Student: The target is the immunity protein YqcF from Bacillus subtilis.

Target sequence: MGVTQENKVIARTVLGAFGGKPKVTKYWDDNKNSSIDILSVSDQPQEGITSYSTLGLSDHSINYEVNGTPLRIEIVAAMESASDIYANVLSTCAFNIINSNFTCAPGVIFKNVISMYDQETDMKHIMFVPPFLWEEDLELLEFSNKNVTWLMALPISEGELQVAEKHGSDYLQDLLESKQIDIFDIKRESVV

Starting binder: KDFNDMDLAERMEVILKMYSIQKLYREEAKKEIAEKGGLSSREQAEVFFRQYRIYARKYGISY

Tutor: Every structure here, and every gain, loss or tie, is computed rather than measured.

Student: What does Arg26→Lys do to the binder?

Tutor: Predicted affinity rises, making this mutant the baseline. In the binder's first helix, arginine hydrogen-bonds to the backbone of the target's Phe132–Glu136 loop and forms a salt bridge with target Asp137. Lysine keeps the positive charge but pairs with target Glu135 instead. The contacts alone don't explain the gain.

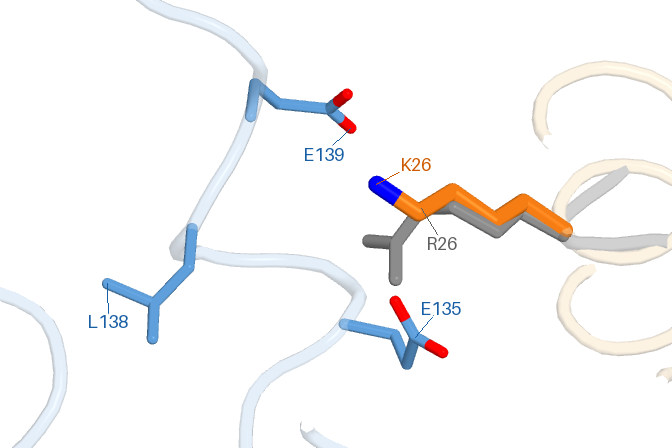
Arg26→Lys near target Glu135, Leu138 and Glu139, with the old binder overlaid on the new pose (old side chain gray, new orange, target blue). Dashes in these pictures mark polar contacts in a single prediction; the description keeps to bonds found in a majority of the models.

Student: And Arg50→Lys?

Tutor: It scores about level with the baseline, so Arg50 stays. Either side chain reaches from the second helix to rest against target Glu177, keeping a positive charge beside an acid.

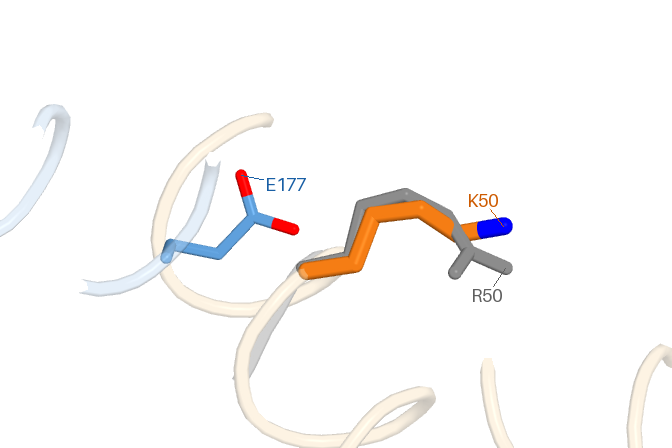
Arg50→Lys beside target Glu177.

Student: What about Leu16→Tyr + Arg42→Ser + Arg57→Tyr?

Tutor: Predicted binding is far weaker, and the mutant is dropped. In the baseline, Arg42 lies against target Asp182, Arg57 forms a salt bridge with target Asp174, and Leu16 has no consistent partner. The mutant cannot be placed reliably, so its contacts are unknown. Removing two positive charges facing acids is a plausible cause, but no mutation is isolated.

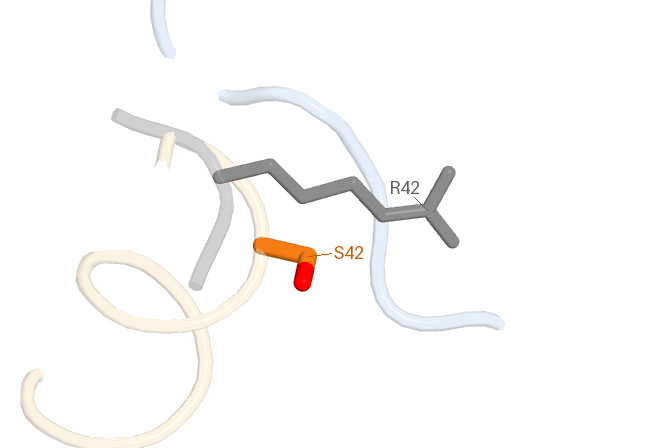
Arg42→Ser, with the old binder overlaid on the new pose.

Student: How does Phe3→Val + Ser41→Ile fare?

Tutor: It scores above the baseline and replaces it. Ser41, in the second helix, only grazes the target, whereas isoleucine nestles against target Pro45, Gln46, Ile49 and Phe184. Position 3, in the binder's opening loop, moves from target Ala105 and Val108 to Gly168. Burying more nonpolar surface may help, though the binder also shifts as a whole, and neither mutation can take sole credit.

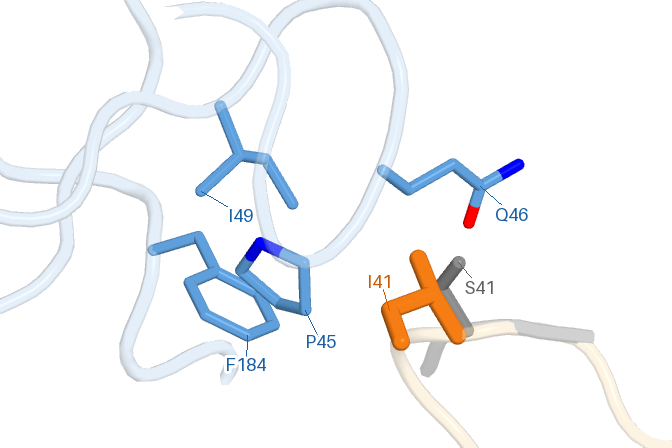
Ser41→Ile with target Pro45, Gln46, Ile49 and Phe184, the old binder overlaid on the new pose.

Student: What happens with Leu8→Asn + Met18→Leu + Glu46→Gln?

Tutor: Predicted binding is stronger, and all three carry forward. In the first helix, Asn8 gives up leucine's contact with target Thr103, while Leu18 keeps target Pro130 and adds Pro106. In the second, Gln46 retains a hydrogen bond to target Gln180 and adds one to its backbone. An amide can donate hydrogen bonds where a carboxylate cannot, which may contribute to the joint gain.

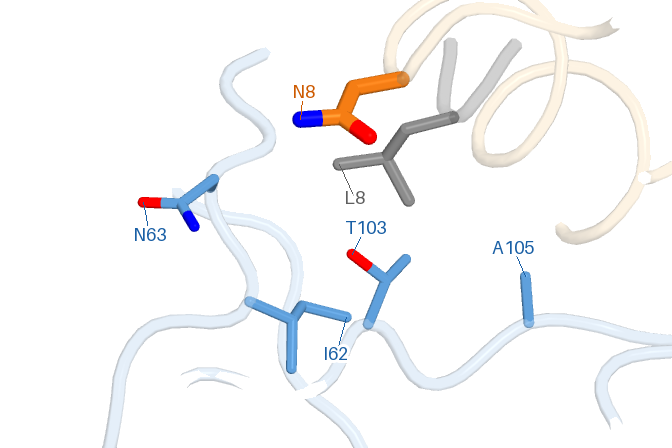
Leu8→Asn with target Ile62, Asn63, Thr103 and Ala105.

Student: And Asn8→Leu + Arg11→Lys + Gln46→Asn?

Tutor: Predicted affinity holds steady, so the baseline stands. Leu8 regains target Thr103, but Lys11 only brushes the surface where arginine leans on target Thr103 and Ala105. The shorter Asn46 still touches target Gln180 without the hydrogen bonds. Gains and losses may cancel.

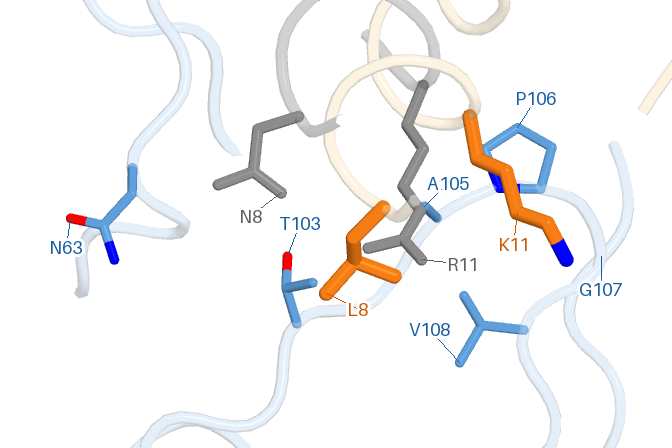
Arg11→Lys and Asn8→Leu near target Asn63, Thr103, Ala105 and Pro106.

Student: What does Lys26→Arg + Ala45→Leu give?

Tutor: Roughly a tie, and neither is kept. Arginine, like lysine here, hydrogen-bonds to the target loop's backbone, and it adds a salt bridge with target Asp137. Leu45 keeps alanine's contact with target Phe184 and also reaches Leu133. Extra contacts need not mean stronger predicted binding.

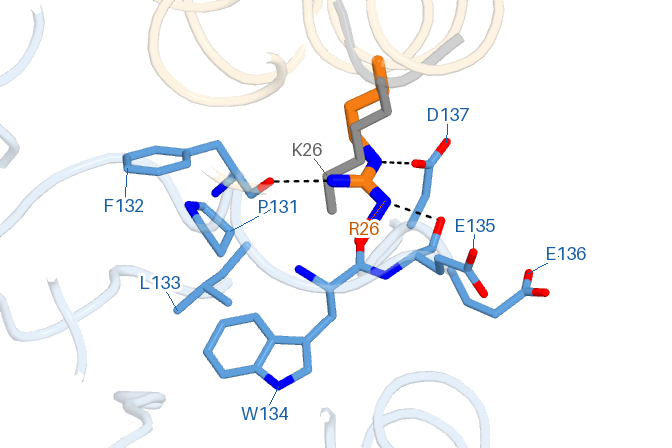
Lys26→Arg beside the target loop from Pro131 to Asp137.

Student: How about Lys26→Asn + Arg50→Lys?

Tutor: Predicted binding is essentially unchanged, as is the baseline. Asn26 trades lysine's backbone hydrogen bonds with target Pro131, Trp134 and Glu136 for one with Glu135, and Lys50 still meets target Glu177. This suggests that a charge at binder position 26 is dispensable here.

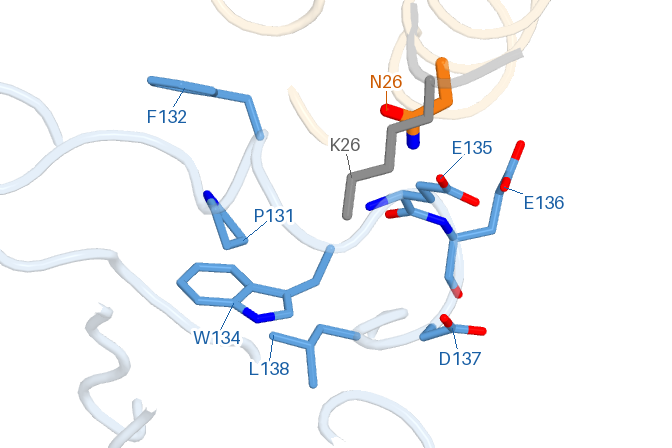
Lys26→Asn near target Pro131, Trp134, Glu135 and Glu136.

Student: And Met12→Val + Tyr19→Asp?

Tutor: This pair raises predicted affinity and becomes the baseline. Both sit in the first helix. Val12 covers target Tyr64 and Leu71, as methionine does. Asp19 loses tyrosine's contacts with target Glu139 but keeps the hydrogen bond to the backbone of target Leu140. Smaller side chains may let the helix settle better, though the contacts offer no clear explanation.

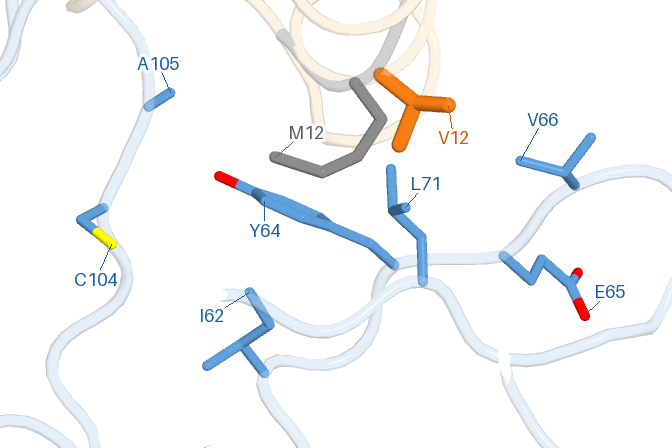
Met12→Val among target Ile62, Tyr64, Val66 and Leu71.

Student: What comes of Asp19→Asn + Ser20→Ala?

Tutor: The mutant scores on a par with the baseline and is set aside. Asn19 preserves the backbone bond to target Leu140 and adds a hydrogen bond to target Thr149, so the negative charge seems unnecessary. Neither residue at position 20 makes lasting contact.

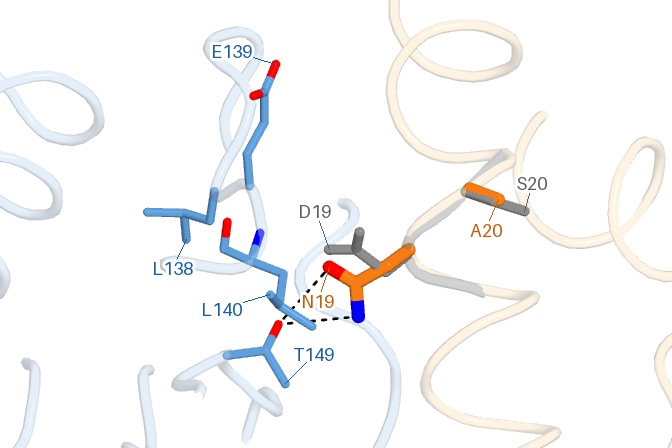
Asp19→Asn + Ser20→Ala with target Leu138, Glu139, Leu140 and Thr149.

Student: What about Ala45→Trp + Phe49→Leu?

Tutor: There is no real change in predicted affinity, so neither carries forward. Tryptophan keeps target Phe184 and exchanges Ile183 for Pro45 and Leu133, while binder Ile41 loses target Pro45 and Phe184, as though the neighbors compete for one patch. Leu49 holds target Phe132 and Glu177 but no longer reaches Leu176.

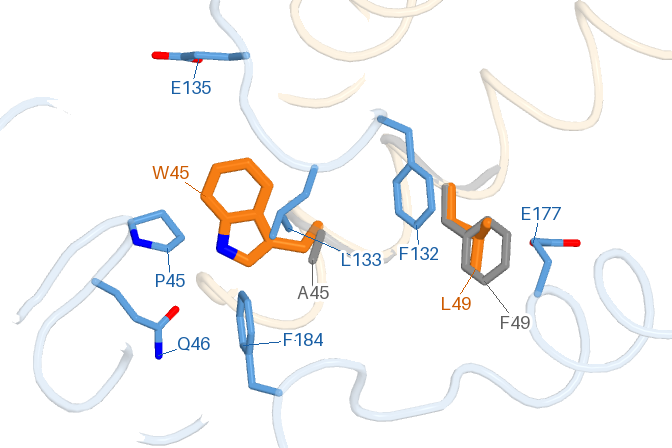
Ala45→Trp + Phe49→Leu near target Pro45, Phe132, Leu133, Glu177 and Phe184.

Student: And Val12→Ala + Arg50→Lys?

Tutor: It about matches the baseline, which stays. Ala12 keeps target Tyr64 and loses Leu71, which binder Leu16 picks up, perhaps compensating. Lysine again takes arginine's place against target Glu177.

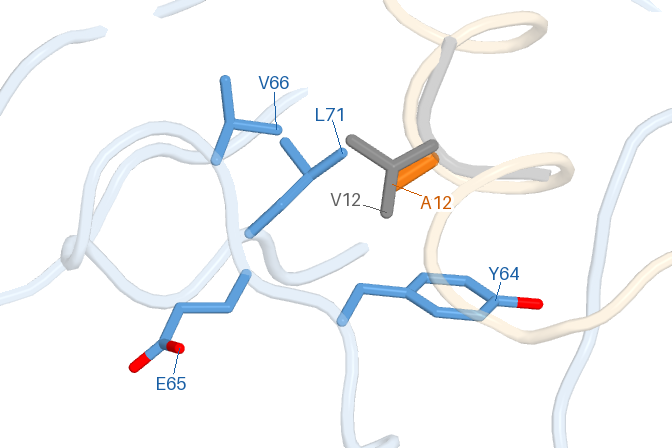
Val12→Ala with target Tyr64, Glu65, Val66 and Leu71.

Student: How does Phe49→Tyr do?

Tutor: Predicted binding is about as strong as before, and Phe49 remains. Both rings lie against target Phe132, Leu176 and Glu177. Tyrosine also touches target Ile181, without evident benefit.

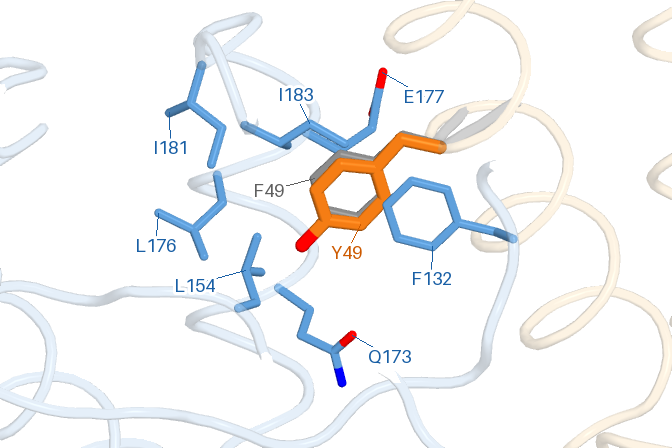
Phe49→Tyr among target Phe132, Leu176, Glu177 and Ile181.

Student: And Val12→Ala alone?

Tutor: Predicted affinity stays flat, and Val12 is retained. Alanine again keeps target Tyr64 while binder Leu16 takes over target Leu71, so position 12 appears to need little bulk.

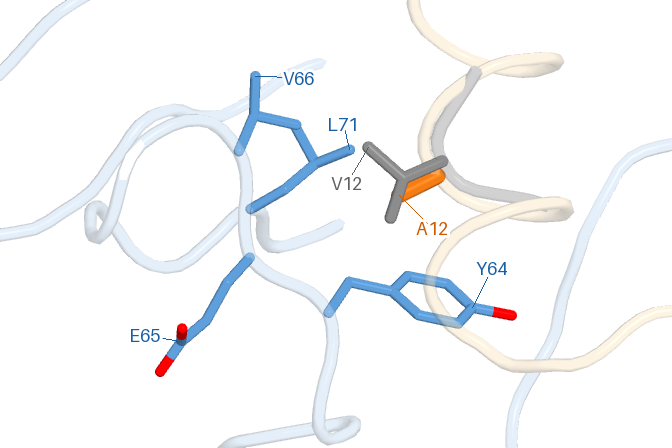
Val12→Ala alone, beside target Tyr64, Glu65, Val66 and Leu71.

Student: Which design is best overall?

Tutor: The one carrying Phe3→Val + Leu8→Asn + Met12→Val + Met18→Leu + Tyr19→Asp + Arg26→Lys + Ser41→Ile + Glu46→Gln. It scores far above the start, with a confidently predicted interface.

Its sequence: KDVNDMDNAERVEVILKLDSIQKLYKEEAKKEIAEKGGLSIREQAQVFFRQYRIYARKYGISY

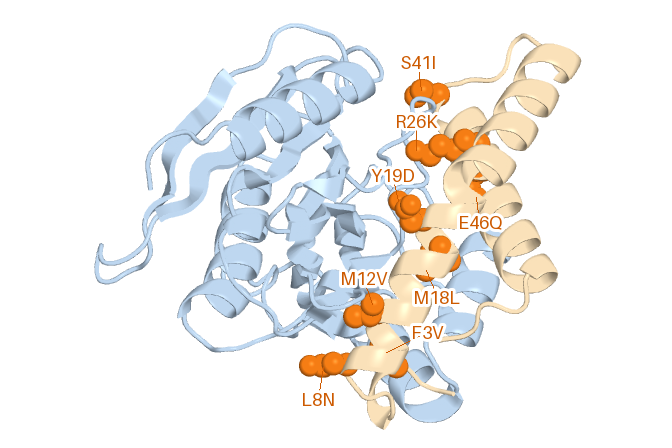
The whole complex, with the target pale blue, the binder pale orange and side chains that differ from the start as orange spheres.

Student: What does this target want from a binder?

Tutor: The predictions favor nonpolar contacts flanked by polar and basic residues. On the binder's first helix, modest hydrophobic side chains at 12, 15 and 18 cover target Tyr64, Leu71, Pro106 and Pro130. Aspartate or asparagine at 19 bonds to the backbone of target Leu140. Position 26 suits a hydrogen-bond donor facing the target's acidic loop. Lysine beats arginine in the one isolated comparison, though arginine and asparagine tie with it in later combinations.

On the second helix, the favored design has isoleucine at 41 against target Pro45 and Phe184, an amide at 46 beside target Gln180, and aromatic rings at 48, 49 and 52 around target Phe132. Extra bulk at 45 brings no evident gain in the pairs tried. Arginines at 42, 53 and 57 pair with target Asp182, Asp170 and Asp174. The predictions favor keeping that basic face: avoid stripping the charges from 42 and 57 while enlarging 16, the combination that sharply weakens predicted binding.